Fitting a minibinder to a Legionella DUF190 protein

How do you grip a surface where acidic side chains sit beside greasy ones? This site on a DUF190 domain-containing protein from Legionella asks a binder to cover hydrophobic groups while leaving the nearby carboxylates either water or a polar partner. Every structure and effect described here is computed, and none is measured.

Target sequence: MQVKVTRVYLSEESPLLPELFNYLHDQKIKGATIYRGVKGFGLSGKTRESSLLDLHFDLPMVLEFFDEPKRVDEVIAHFKDKLEKGRILQWLAEVS

Starting 64-residue minibinder: GEVKGVYYVLVYHGGRLYQAKAYVDEDLNILKIEYAPDADPEVRRLEEEALRRKIARAKAARAQ

Folding the sequences together gives this model.
Amino acid sequence: MQVKVTRVYLSEESPLLPELFNYLHDQKIKGATIYRGVKGFGLSGKTRESSLLDLHFDLPMVLEFFDEPKRVDEVIAHFKDKLEKGRILQWLAEVS
Amino acid sequence: GEVKGVYYVLVYHGGRLYQAKAYVDEDLNILKIEYAPDADPEVRRLEEEALRRKIARAKAARAQ
């Protein structure tokens, strides 16, 4: 079965993280997983790293979900005004 | 006291994800907790536990 896999890159501080995850659950999306990043960087060149001493703690989070492409596109459209450009990675995959 | 930092936690409970935060002073004492809007008493307890555990880890890291 072909699916569209989506990764949304979010801050742990983002209210979008619980909003999107709970929406995916309510819509019965086939699968969703939240990953906590250890270290990463993006187009800005800023490096993000977990730290126990950081008072402005902002762990990188990845919300990954998949379903039929049409259903995924509907989810993205629903959150379009809240999703930042450059924070969504998508690809087609096979689920067996 | 004066707010010097904010700690965030995520709690998964009953098939839903909740987000809470604690405002802290310079010594990492909790000044205020903002619970998730939909949190019932059990979720609030879990959120508070998670916040206190995260802050305790931060305090321990400073001591090293």

Initially, the binder's first strand lays Y8 against target E13, L10 against target E12 and L17, and Y12 against target F21. Its second strand contributes R16, L17 and Q19, and its helix adds K54. Each trial mutates the best design so far, the incumbent, and mutations carry forward only when they improve on it.

Trial 1. I to V at position 55 and R to K at position 62 leave predicted affinity about the same. Neither helix position holds a steady target contact before or after, which may explain the indifference. Binder Q19 gains a hydrogen bond to the backbone of target E13, but the starting design remains the incumbent.

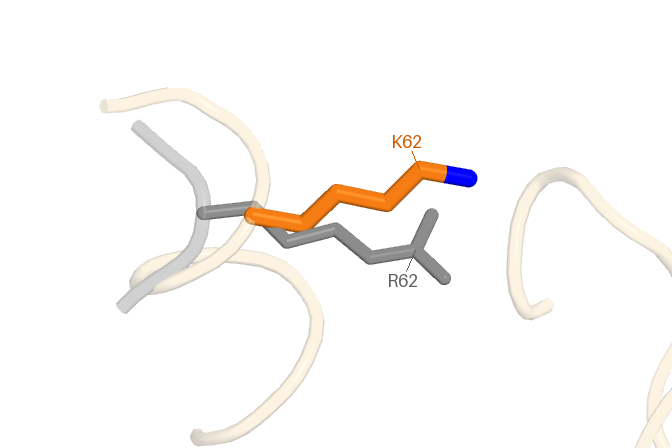
R to K at position 62, old binder overlaid on the new pose, with the old side chain gray, the new one orange, and no target residue (blue in close-ups) near enough to draw. Each close-up shows one of several predicted models, with close polar atoms joined by dashes; the text follows the consensus of the predictions, so the two can differ.

Trial 2. With L to A at position 10 and Q to H at position 19, predicted affinity decreases sharply. The variant cannot be placed reliably on the target. Alanine probably gives up leucine's packing against target E12 and L17, while histidine may miss glutamine's hydrogen bonds to the backbone of target E12 and S14.

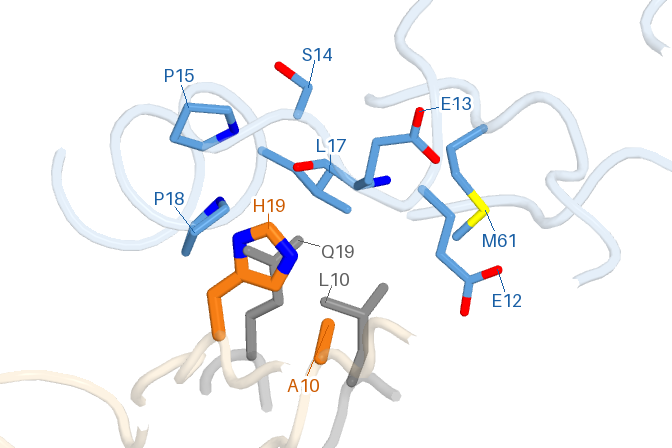
L to A at position 10 and Q to H at position 19, near target E12, S14 and L17.

Trial 3. Q to R at position 19 and A to S at position 61 are predicted to diminish binding. No dependable pose emerges. Binder A61 has no steady contact to lose, so suspicion falls on arginine, which may be too long to reproduce glutamine's bonds to the target backbone.

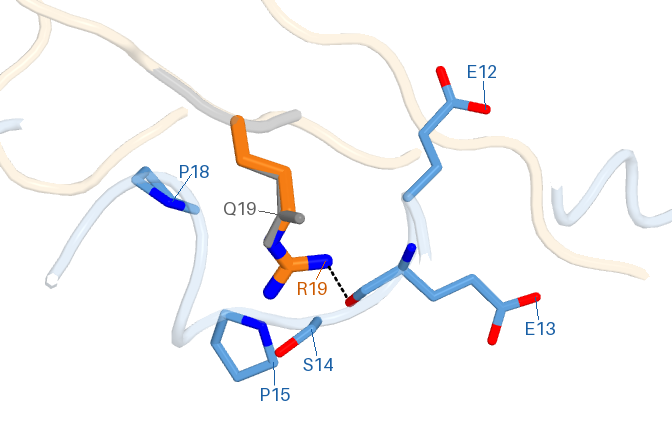
Q to R at position 19, beside target E12, E13 and S14.

Trial 4. G to W at position 15 and Q to W at position 19 are computed to be strongly unfavorable. The incumbent's loop residue G15 only grazes target H25. The new geometry is uncertain, but one tryptophan could strain that loop, and the other replaces the amide that bonds to the target backbone with a bulky ring.

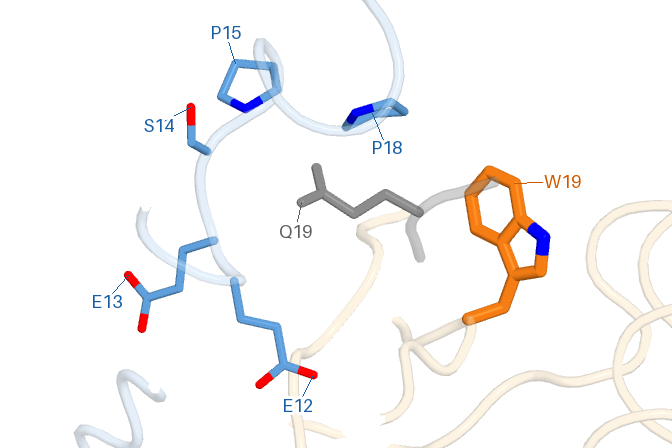
Q to W at position 19, overlaid on the earlier pose near target E12, S14 and P18.

Trial 5. R to Q at position 16 and K to R at position 54 are predicted to destabilize the complex. Both original residues form salt bridges, R16 with target D26 and K54 with target E12. Glutamine removes one charge, and arginine might aggravate the repulsion from nearby target R36, though there is no trustworthy pose to check.

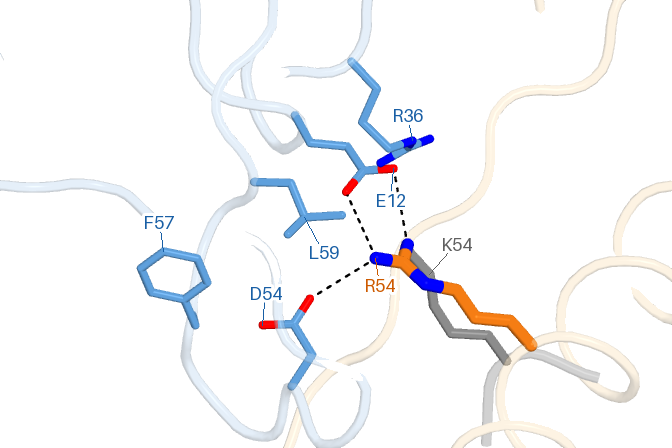
K to R at position 54, with target E12, R36 and F57.

Trial 6. The variant with V to F at position 9 and L to V at position 10 is expected to be a weaker binder. Its placement is unresolved. Binder V9 only brushes target E12, and a ring there may be hard to accommodate, while valine at position 10 may fall short of target L17.

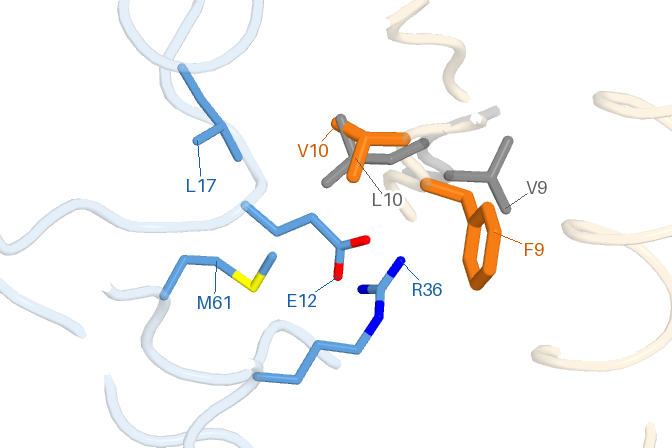
V to F at position 9 and L to V at position 10, near target E12, L17 and M61.

Trial 7. Y to R at position 8 and L to A at position 17 decrease predicted affinity. In the incumbent, Y8 rests on target E13, and binder L17 nestles against target L17, P18 and F21. No clear pose survives, plausibly because a methyl group cannot cover that hydrophobic patch, although the arginine may share the blame.

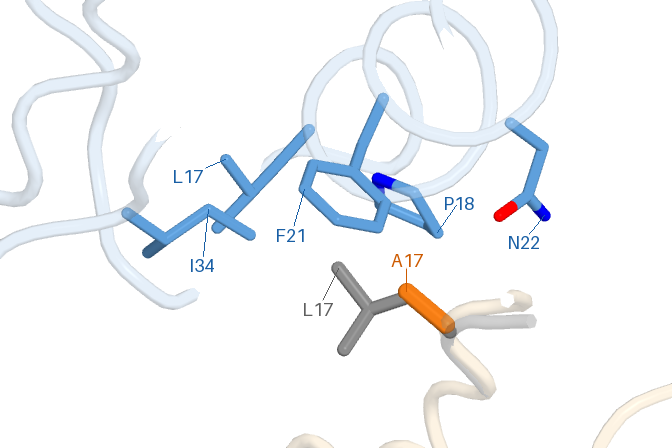
L to A at position 17, facing target L17, P18 and F21.

Trial 8. Pairing K to R at position 4 with Q to R at position 19 is computed to be unfavorable. Binder K4 makes only glancing contact with target L55. This is another uncertain complex with arginine at position 19, which strengthens the suspicion that glutamine's hydrogen bonds matter.

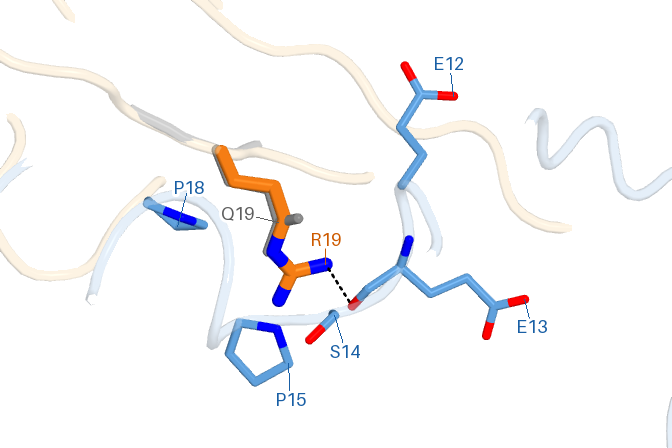
Q to R at position 19, with target E12, S14 and P18.

Trial 9. L to F at position 10 and Y to R at position 12 are predicted to diminish binding. The binding mode is unclear. Arginine removes the aromatic ring that lies against target F21, and phenylalanine may fit the space beside target L17 less well than leucine.

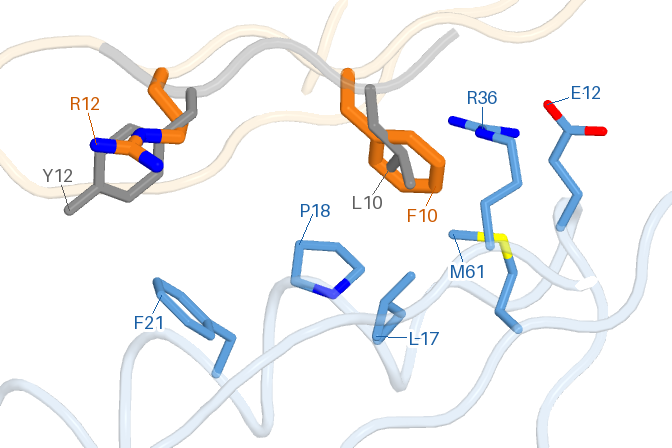
L to F at position 10 and Y to R at position 12, near target E12, L17 and F21.

Trial 10. After K to F at position 54 and R to K at position 62, predicted affinity decreases steeply. No convincing pose is found. Since the position 62 mutation is tolerated in trial 1, the likelier cause is phenylalanine, which cannot replace lysine's salt bridge to target E12.

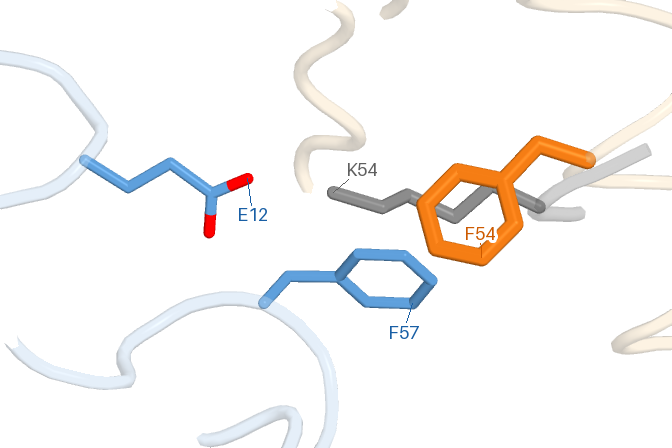
K to F at position 54, beside target E12 and F57.

Trial 11. K to N at position 4 and E to I at position 26 are predicted to boost binding. Position 4 still only skims target L55, and loop position 26 has no steady contact in either form. Binder Q19 adds a bond to the backbone of target E13, but that also happens without benefit in trial 1, so the contacts do not explain the gain. This variant becomes the incumbent.

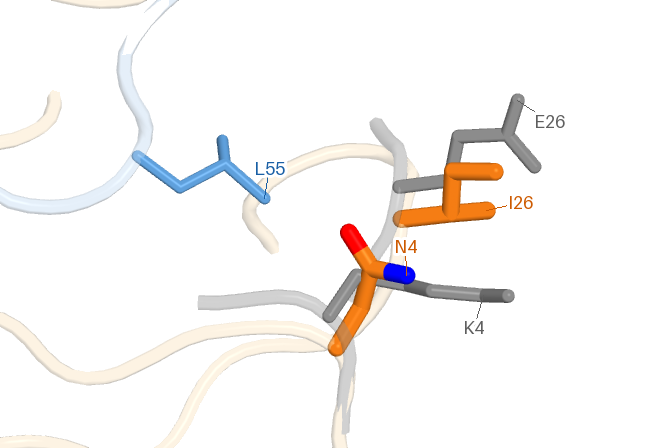
K to N at position 4 and E to I at position 26, with target L55.

Trial 12. L to F at position 10 and L to T at position 17 are predicted to destabilize the complex severely. Both binder leucines touch target L17 in the incumbent, and the variant has no settled pose. Small, polar threonine is probably a poor partner for target P18 and F21.

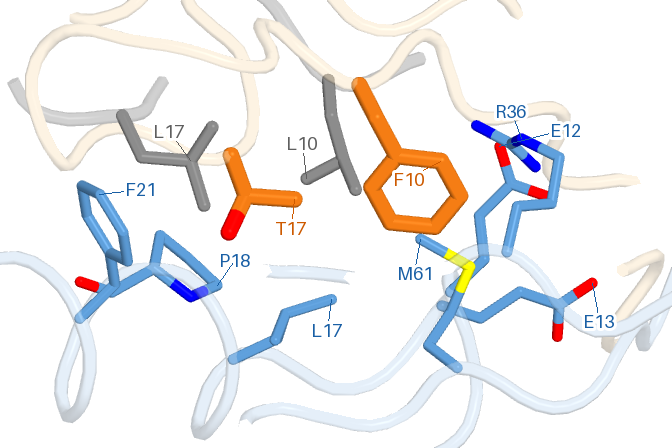
L to F at position 10 and L to T at position 17, overlaid on the earlier pose near target L17, P18 and F21.

Trial 13. L to F at position 10, now with L to M at position 17, is expected to give a weaker binder. Yet the old contacts persist and new ones appear: F10 adds target E12 and M61, and M17 reaches target I34. The loss is milder than in trial 12, suggesting that hydrophobic methionine suits this patch better than threonine. The contacts do not explain why the leucine pair does better still.

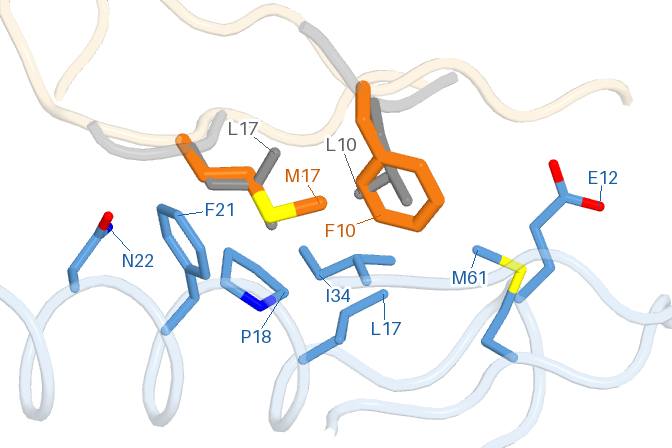
L to F at position 10 and L to M at position 17, among target L17, F21, I34 and M61.

Trial 14. Y to F at position 8 and R to E at position 16 are computed to be highly unfavorable. The pose is in doubt, but glutamate would turn the salt bridge with target D26 into a repulsion. Losing the tyrosine hydroxyl near target E13 may also contribute.

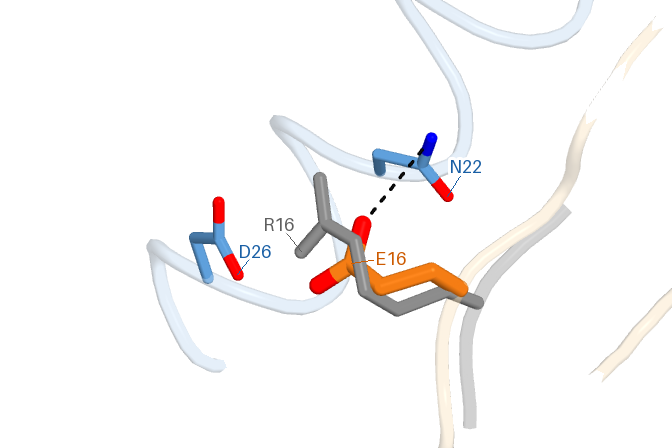
R to E at position 16, beside target N22 and D26.

Trial 15. With Y to R at position 8 and Q to M at position 19, predicted affinity decreases. The new contacts cannot be read reliably. Methionine resembles glutamine in size but cannot reproduce its hydrogen bonds to the backbone of target E12, E13 and S14. Offering arginine to acidic target E13 apparently does not compensate, and may itself hurt.

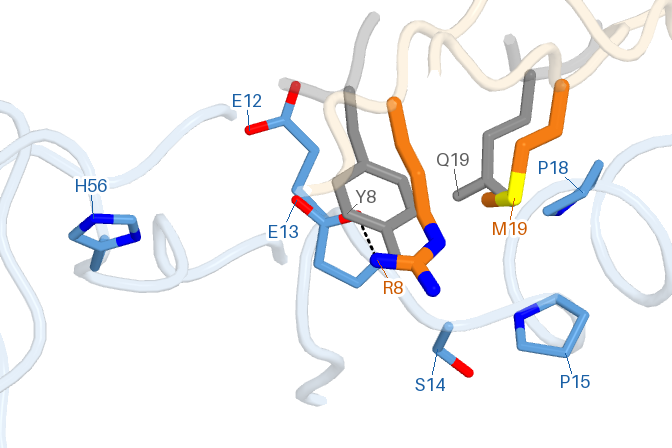
Y to R at position 8 and Q to M at position 19, near target E12, E13 and S14.

Trial 16. With Y to A at position 7 and Y to H at position 8, predicted affinity increases greatly. The pose shifts. Binder position 7 trades a hydrogen bond to the backbone of target L55 for packing against target F57. H8 touches target E12, E13 and D58, hydrogen bonding to D58 through both backbone and side chain, and binder N4 likewise bonds to target D54. Binder L17 loses touch with target L17. The smaller side chains may together let the first strand settle against this acidic loop, and both carry forward.

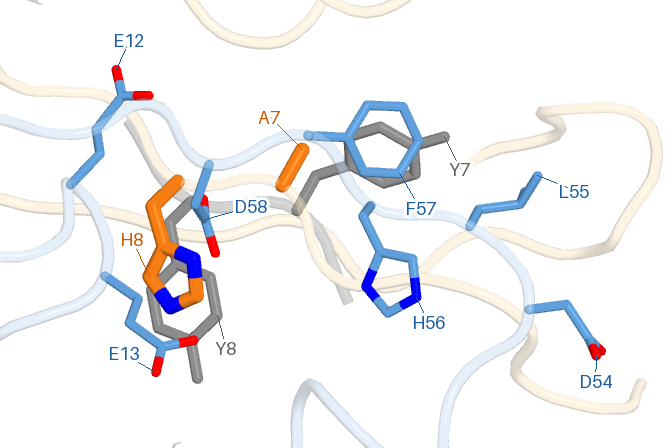
Y to A at position 7 and Y to H at position 8, with target E13, L55, F57 and D58.

Trial 17. L to F at position 28 and R to K at position 62 are predicted to stabilize the complex. Where leucine in this binder loop meets only target F57, phenylalanine also covers target L55. Binder K54 gains a salt bridge to target D58, plus packing against target F57 and a hydrogen bond to its backbone, while binder I55 loses contact with that residue. Position 62 stays peripheral, so the broader ring is the likelier contributor. The new incumbent keeps both mutations.

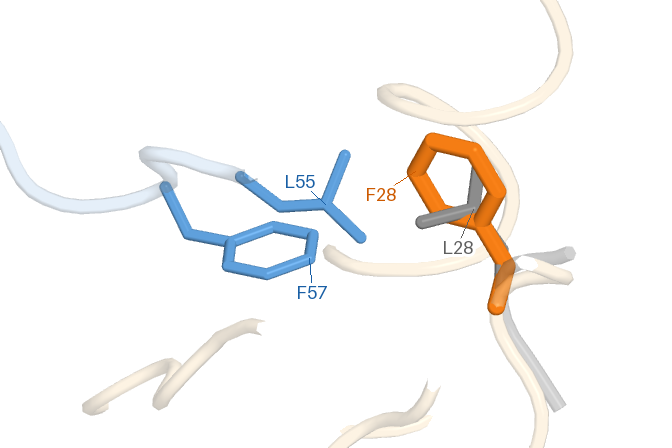
L to F at position 28, beside target L55 and F57.

Trial 18. H to Q at position 8 and F to L at position 28 are expected to make a much weaker binder. No reliable pose remains. Restoring leucine presumably gives up the contact with target L55, and glutamine, though polar, may not match histidine's flat shape and bonding geometry at target D58.

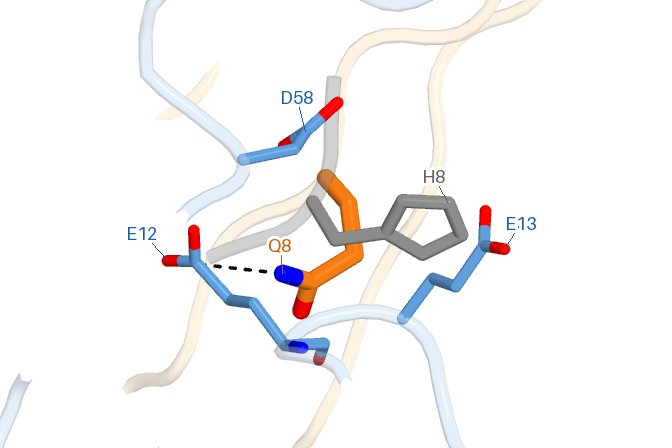
H to Q at position 8, near target E12, E13 and D58.

The best design overall comes from trial 17 and is expected to be a much stronger binder than the start. It carries N4, A7, H8, I26, F28 and K62.

Final sequence: GEVNGVAHVLVYHGGRLYQAKAYVDIDFNILKIEYAPDADPEVRRLEEEALRRKIARAKAAKAQ

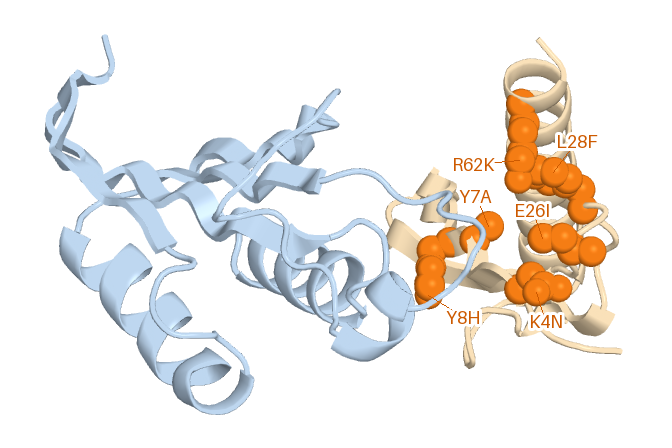
The final complex, with the target pale blue, the binder pale orange and the side chains that differ from the start as orange spheres.

What does this target want? The predictions favor hydrophobic cover in two places. On the target helix bearing L17, P18 and F21, they favor binder leucines at positions 10 and 17 and an aromatic ring at position 12. On the target loop bearing L55 and F57, they favor a small binder residue at position 7 and a broad ring at position 28, supported by V24, I26 and A58.

Around these patches, the predictions favor well-matched polar partners on the binder: asparagine at position 4 for target D54, histidine at position 8 for target D58, and glutamine at position 19 for the backbone of target E12 and S14. Arginine at position 16 pairs with target D26, and lysine at position 54 with target E12 and D58.

They argue against removing those positive charges, replacing the glutamine, or shrinking or enlarging the two leucines, even when extra bulk adds contacts. Because the mutations come in pairs, each single-position preference remains an inference.